# Designing a minibinder against photosystem reaction center subunit H

The target was photosystem reaction center subunit H from Bradyrhizobium, or possibly one domain of it.

Target sequence: MPSVKVRASKILKEYGEAQSDLIGKAVVLTDGKAGTVENVWLDELHGLRISIKGHDGRWPVSTIKFRES

Starting binder sequence: MSEDEVNRASNMVNFLYEILDEVIEKYGDKYRKEIRRIAKKFLEVIRIFRKIIKIYKEGESEEKFEELIKEFYEKAYKLIRDMVEFLDEKEEEQ

Here is the predicted structure of the unmutated complex.
């Protein structure tokens, strides 16, 4: 397993990138759900999750099929 | 109010403990003031986690639960950042 510092640094980088890349962007998930990303959330076990405006729930970033650049 | 959300927050608390343990193990004797400040921030995150547990068990406001979850992760992120920066800074001094 990577050291806790390496794991922590990866989470910080991923969160910062997701904040910049995803908030305010249109996305489509693998299950067809679509909308504008409202928030990004940390999830120690699963990386990052997003919330989508108008939908309940938080979905792993890995389930994004399409996103607006 | 999701039991999965409470479990995820608990896992994050455990992760914060892992980082804090490394900080204290490596630098606990030498940088007591800085580590005390970090520990205070950790206790604040724990206080929010306890509120999340209370709201979840009482089955009260879903809105309050979501507010606490958001605050918890915002503070957890800042604490992780502070601890990583501390570790990096002290490594460079050596």
């Amino acid at each position: 397993m990577p050291s806790v510092k390496v794991r922590a640094s990866k989470i910080l980088k991923e969160y910062g990138e997701a904040q910049s890349d995803l908030i305010g962007k249109a996305v489509v998930l693998t299950d067809g759900k679509a909308g504008t990303v409202e928030n990004v959330w940390l999830d120690e076990l699963h990386g990052l999750r997003i919330s989508i405006k108008g939908h309940d729930g938080r979905w792993p970033v890995s389930t994004i099929k399409f996103r607006e650049s | 109010m999701s039991e999965d959300e409470v479990n995820r927050a608990s896992n994050m608390v455990n992760f914060l403990y892992e980082i804090l343990d490394e900080v204290i193990e490596k630098y606990g004797d030498k940088y007591r003031k800085e580590i005390r400040r970090i520990a205070k921030k950790f206790l604040e995150v724990i206080r929010i986690f306890r509120k999340i547990i209370k709201i979840y068990k009482e089955g009260e406001s879903e809105e309050k639960f979501e507010e606490l979850i958001k605050e918890f992760y915002e503070k957890a992120y800042k604490l992780i950042r502070d601890m990583v920066e501390f570790l990096d800074e002290k490594e460079e001094e050596q």

Every structure and every verdict on binding here came from prediction, and nothing was measured.

## 1. Positions 11 and 15

We begin with two mutations in the binder's first helix, N to G at position 11 and F to L at position 15. Together they were predicted to be deleterious. N11 had only grazed target E44 and L45, while F15 had rested against target V4, R7, A8 and I11. The variant could not be docked reliably. Glycine may have loosened the helix, or leucine covered too little surface.

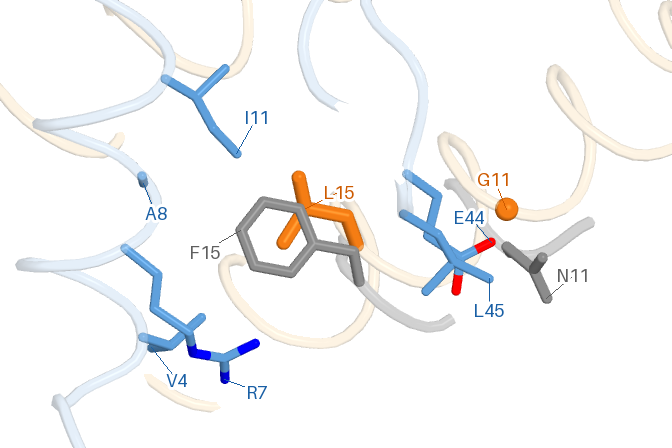
Mutations at 11 and 15 beside target V4, R7, A8, I11, E44 and L45, with old side chains gray, new ones orange and target residues blue. Here and below, any dashes link polar atoms that lie close in one sampled model; the description keeps to bonds found in a majority of the models.

## 2. Position 5

Changing E to D at position 5 was predicted to be neutral. The shorter acid still formed a salt bridge with target R58, suggesting that reach mattered little. We stayed with the starting design.

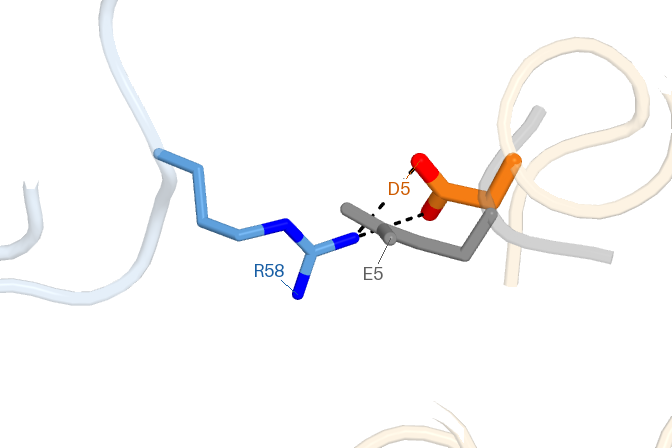
E to D at position 5, with target R58.

## 3. Position 11

Next came N to D at position 11, which the calculation favored. Where asparagine had brushed the target's loop, aspartate settled against its L45 and hydrogen-bonded to its H46. The two side chains are nearly the same size, so the carboxylate, a stronger acceptor, probably made the difference. This became the best design so far.

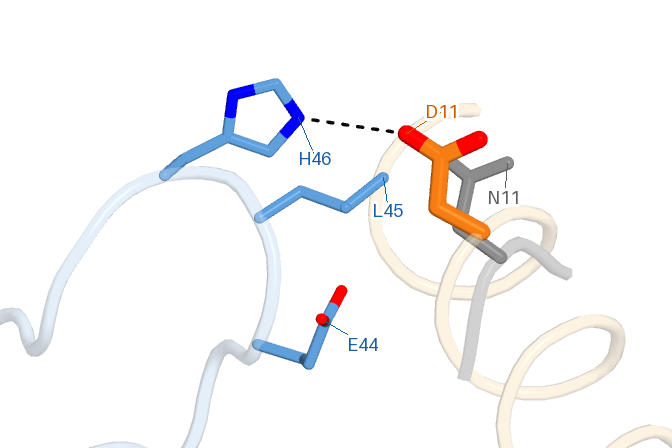
N to D at position 11, with target E44, L45 and H46.

## 4. Positions 18 and 66

With D11 in place, E to V at position 18 and E to W at position 66 were strongly disfavored as a pair. E18 had formed a salt bridge with target R7, and E66 one with target R58. Neither replacement could offer that charge, and no dependable complex emerged. We could not tell which loss mattered more.

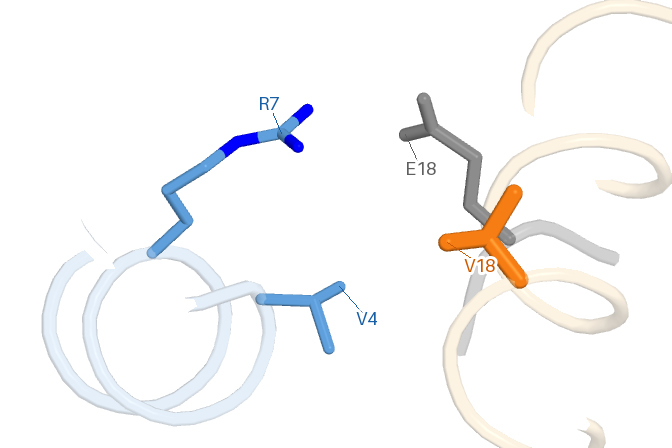
E to V at position 18, with target V4 and R7.

## 5. Position 87

In the binder's third helix, L to Y at position 87 was predicted to be highly deleterious. Leucine had lain against target K5, whose side chain is largely hydrocarbon. Tyrosine may have been too bulky there, although its placement was too uncertain to show a clash.

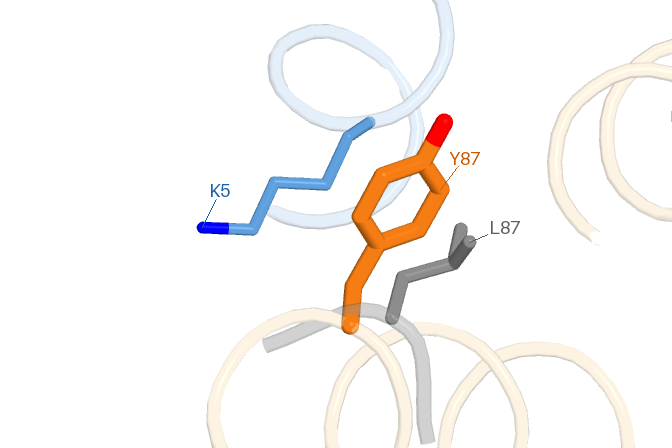
L to Y at position 87, with target K5.

## 6. Positions 18 and 80

This variant combined E to Q at position 18 with I to S at position 80, and the calculation strongly disfavored it. Glutamine removed the charge that had paired with target R7, and serine removed the hydrophobic bulk that had met target L12. Either could explain why the binder found no convincing position.

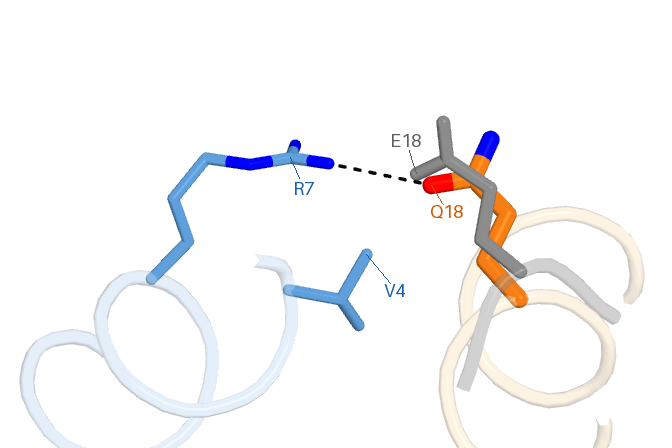
E to Q at position 18, with target V4 and R7.

## 7. Position 70

Reversing a charge, K to E at position 70, was predicted to be very deleterious. Lysine had leaned on target W41, and an aromatic ring suits a long, positive side chain better than a short, negative one. That was a plausible cause, but the new model was too uncertain to confirm it.

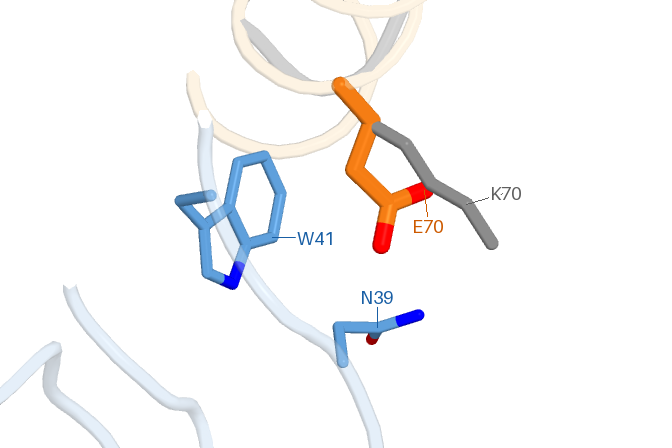
K to E at position 70, laid onto the earlier design's pose, with target N39 and W41.

## 8. Position 5

The calculation came down heavily against E to W at position 5. In the best design so far, E5 formed salt bridges with target R49 and R58. Tryptophan could not replace them, and the docking became unreliable, perhaps through lost charge, added bulk or both.

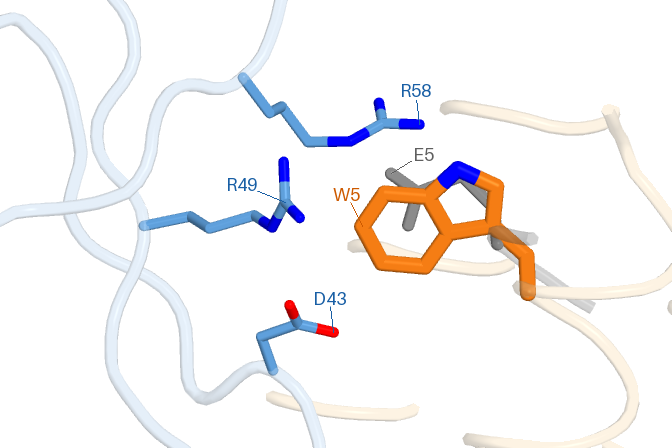
E to W at position 5, with target D43, R49 and R58.

## 9. Position 91

Near the binder's C-terminus, E to Y at position 91 was strongly disfavored. Glutamate had formed a salt bridge with target K5, whereas the tyrosine variant had no well-defined binding mode. A neutral ring was apparently a poor substitute for that charge.

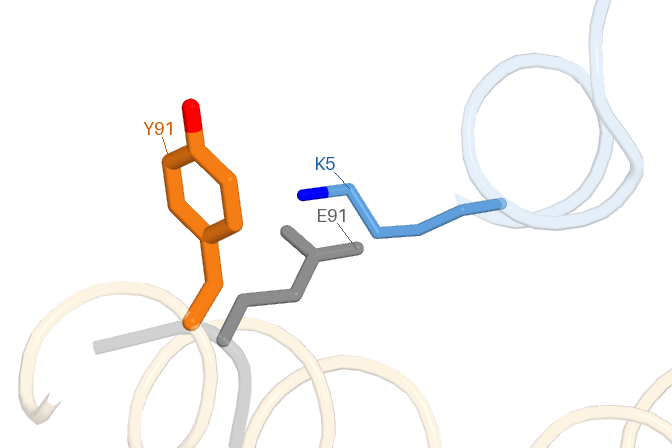
E to Y at position 91, with target K5.

## 10. Positions 15 and 87

F to L at position 15 returned, now with L to I at position 87, and the pair was predicted to be highly deleterious. F15 had covered target V4, R7, A8 and E44, and L87 had met target K5. No trustworthy complex remained. Both mutations preserved hydrophobic character, which suggested that shape mattered at one site or both.

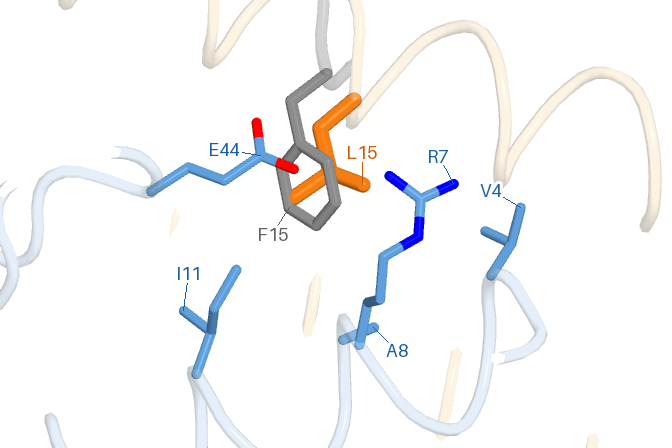
F to L at position 15, with target V4, R7, A8, I11 and E44.

## 11. Position 5

A smaller aromatic, E to F at position 5, was also strongly disfavored. Phenylalanine had no charge to offer target R49 and R58, and the binder's placement again became uncertain. Trimming the ring was evidently not enough.

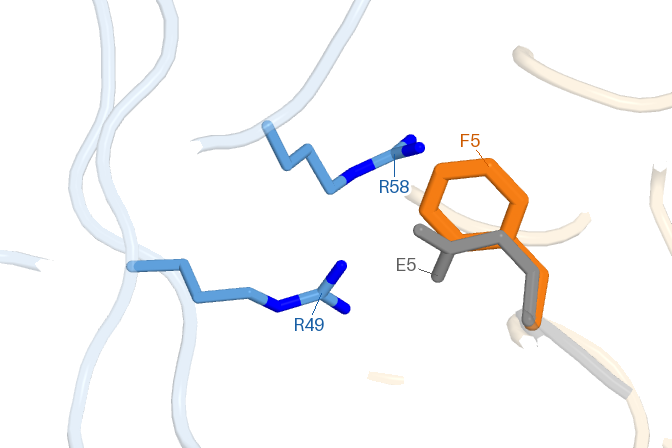
E to F at position 5, laid onto the earlier design's pose, with target R49 and R58.

## 12. Position 69

I to T at position 69 was predicted to be deleterious. Isoleucine had made only glancing contact with target W41 and R58, while threonine hydrogen-bonded to that arginine. So here a new hydrogen bond accompanied a poorer prediction, and the contacts alone did not explain why.

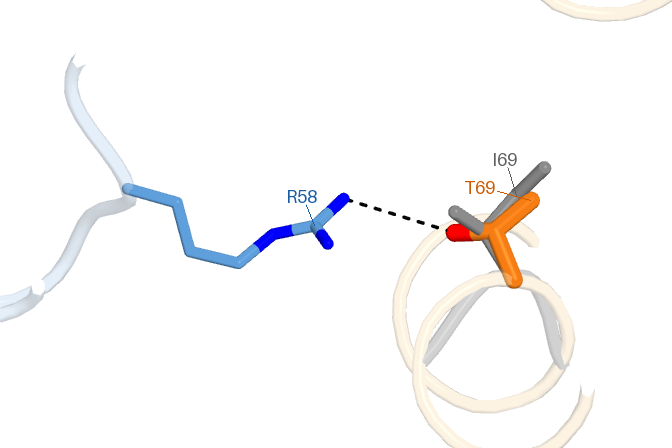
I to T at position 69, with the old binder laid onto the new pose beside target R58.

## 13. Positions 15 and 69

Pairing F to Y at position 15 with I to T at position 69 was strongly disfavored. The contacts of F15 with the target's helix and E44 gave way to an unreliable model. Since T69 alone had cost less, the tyrosine probably contributed.

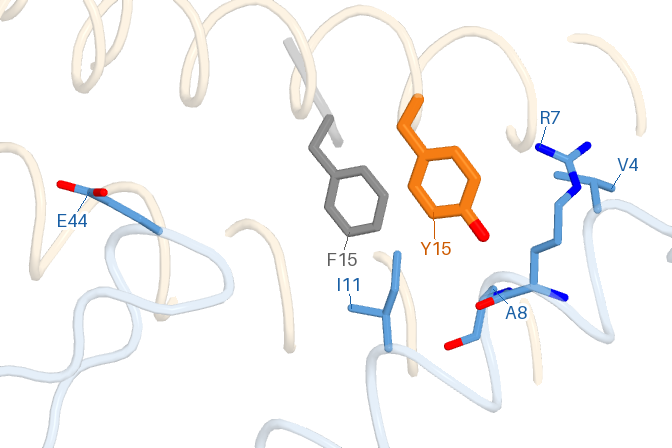
F to Y at position 15, with target V4, R7, A8, I11 and E44.

## 14. Position 5

E to Q at position 5 was predicted to be very deleterious. Glutamine kept glutamate's size but could not form its salt bridges with target R49 and R58, and the binder no longer docked convincingly. Aspartate had been tolerated in the starting design, while every uncharged replacement was disfavored, so negative charge was the likely requirement at this stage.

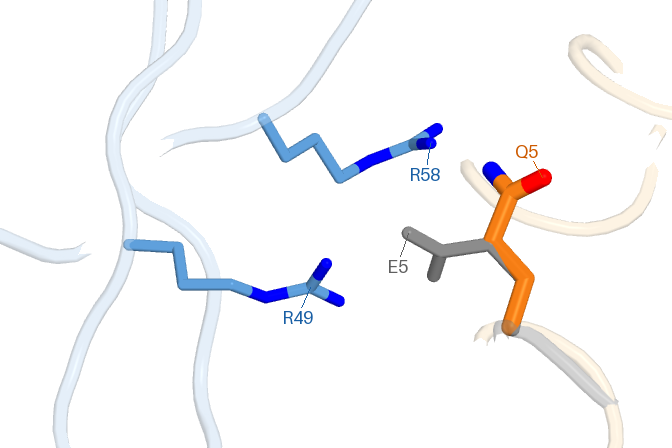
E to Q at position 5, laid onto the earlier design's pose, with target R49 and R58.

## 15. Position 11

The calculation disfavored D to S at position 11. Serine lost the hydrogen bond to target H46 and only skimmed target L45. Binder R8 gained a hydrogen bond to the backbone of target D43, but that apparently did not compensate. We kept D11.

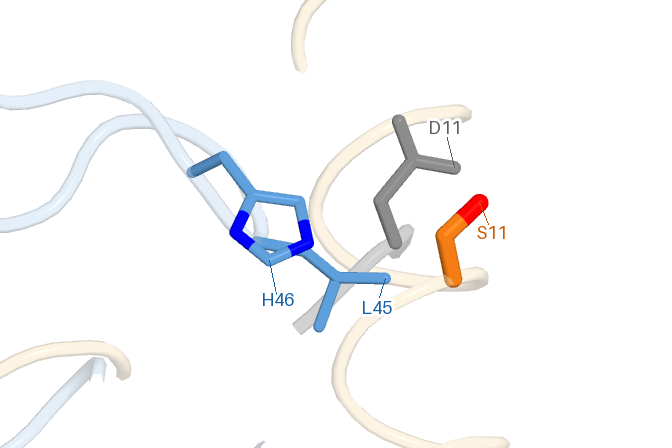
D to S at position 11, with target L45 and H46.

## 16. Position 81

For R to Q at position 81, the predicted effect was strongly deleterious. Arginine had rested against target L12, presumably through its hydrocarbon stem. Glutamine is shorter and uncharged, but with no reliable structure, that one contact did little to explain so large a loss.

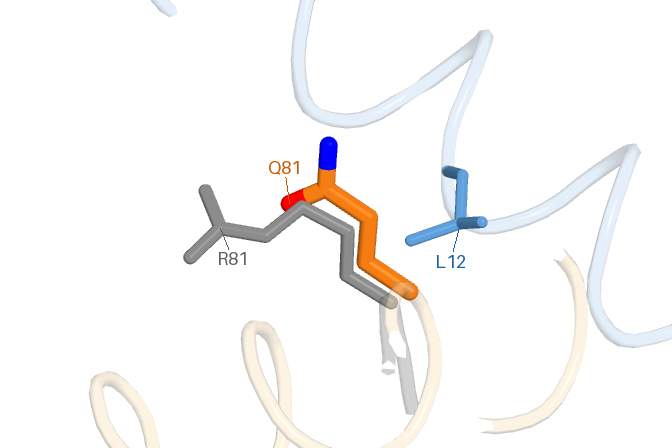
R to Q at position 81, with target L12.

## 17. Position 15

On its own, F to Y at position 15 was strongly disfavored. Phenylalanine had fitted against target V4, R7, A8 and E44, and adding just a hydroxyl left the complex ill-defined. The site probably had little room for extra size or polarity. With the leucine variants, this suggested a close fit to phenylalanine, though leucine was never tested alone.

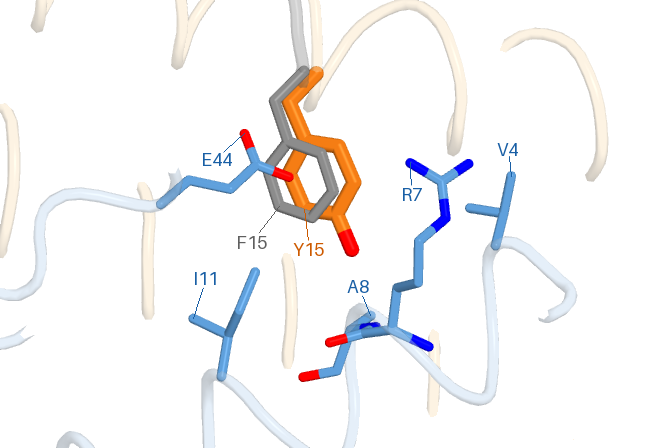
F to Y at position 15, with target V4, R7, A8, I11 and E44.

## 18. Positions 8 and 77

R to W at position 8, together with Y to A at position 77, was predicted to be beneficial. R8 had formed a salt bridge with target D43 and touched target H46 and R49, bringing two positive charges close together. Tryptophan gave up the bridge but kept the other contacts without the repulsion.

Across the interface, Y77 had met target L12 and Y15, whereas alanine met target Y15 and L42. Binder I80 also reached target L42, while binder Y73 left it and hydrogen-bonded to target R49. Relieved repulsion or closer packing could have helped, so neither mutation could take sole credit. Both joined D11 in the best design so far.

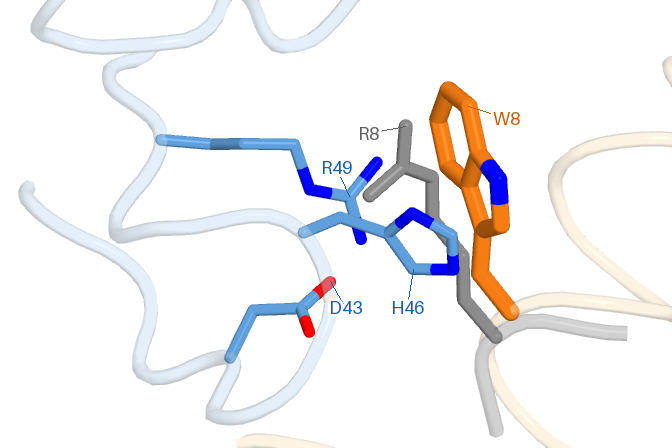
R to W at position 8, with target D43, H46 and R49.

## 19. Position 73

The calculation strongly favored Y to H at position 73. Tyrosine had touched target W41 and hydrogen-bonded to target R49. The smaller histidine nestled against target Y15 and W41 and hydrogen-bonded to the backbone of target L42.

Binder W8 shifted too, leaving target H46 and R49 for target W41 and D43 and making its own hydrogen bond to that same backbone. Binder E5 lost its salt bridge with target R49. The smaller ring probably let both side chains settle around the target's strand and loop, and H73 was kept.

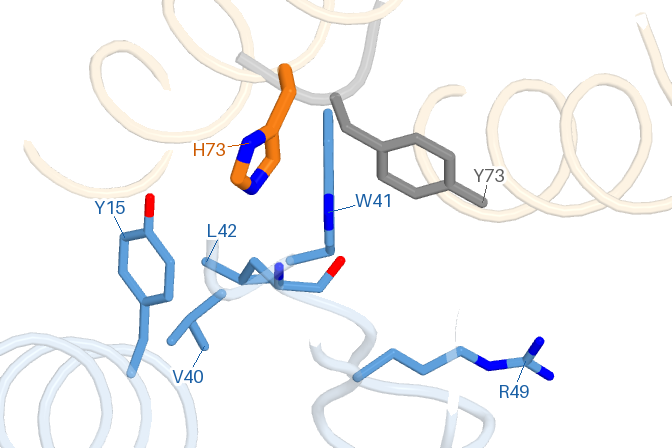
Y to H at position 73, with target Y15, V40, W41, L42 and R49.

## What this target wanted from a binder

The best design overall carried W8, D11, H73 and A77. It was strongly favored over the start, and its predicted interface was confident.

Final binder sequence: MSEDEVNWASDMVNFLYEILDEVIEKYGDKYRKEIRRIAKKFLEVIRIFRKIIKIYKEGESEEKFEELIKEFHEKAAKLIRDMVEFLDEKEEEQ

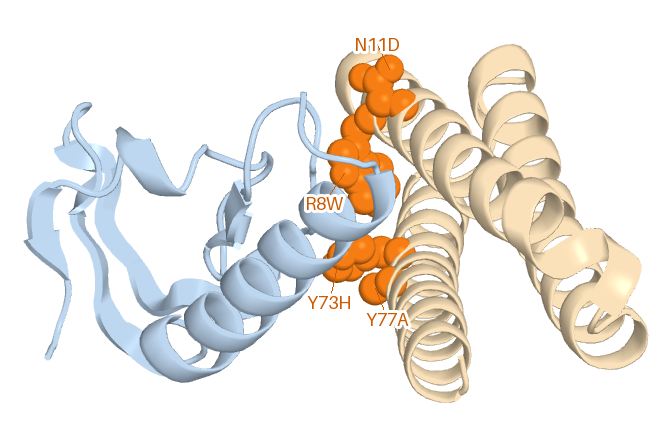
The final complex, with the target pale blue, the binder pale orange and side chains that differ from the start as orange spheres.

Around target W41 and L42, the predictions favored rings that could both pack and hydrogen-bond to backbone, namely binder W8 and H73. Binder M12 and I69 added hydrophobic contact there. A small residue at 77 was favored, though only tested alongside W8. Position 11 preferred aspartate beside target L45, although its hydrogen bond to target H46 was absent from the final model.

Along the target's helix, the predictions favored keeping binder F15 against target V4, R7 and A8, binder R81 against target L12, and binder L87 and E91 against target K5. Binder I80 and V84 supplied more hydrophobic surface, and binder E18 and D88 paired with target R7 and K5 respectively, though none of these four was tested alone. An acid at binder position 5 and lysine at 70 mattered in earlier designs, but neither featured in the final interface.

The changes to avoid, according to the predictions, were tyrosine at 15 or 87, threonine at 69, glutamine at 81, and uncharged replacements for acids facing the target's lysine and arginines.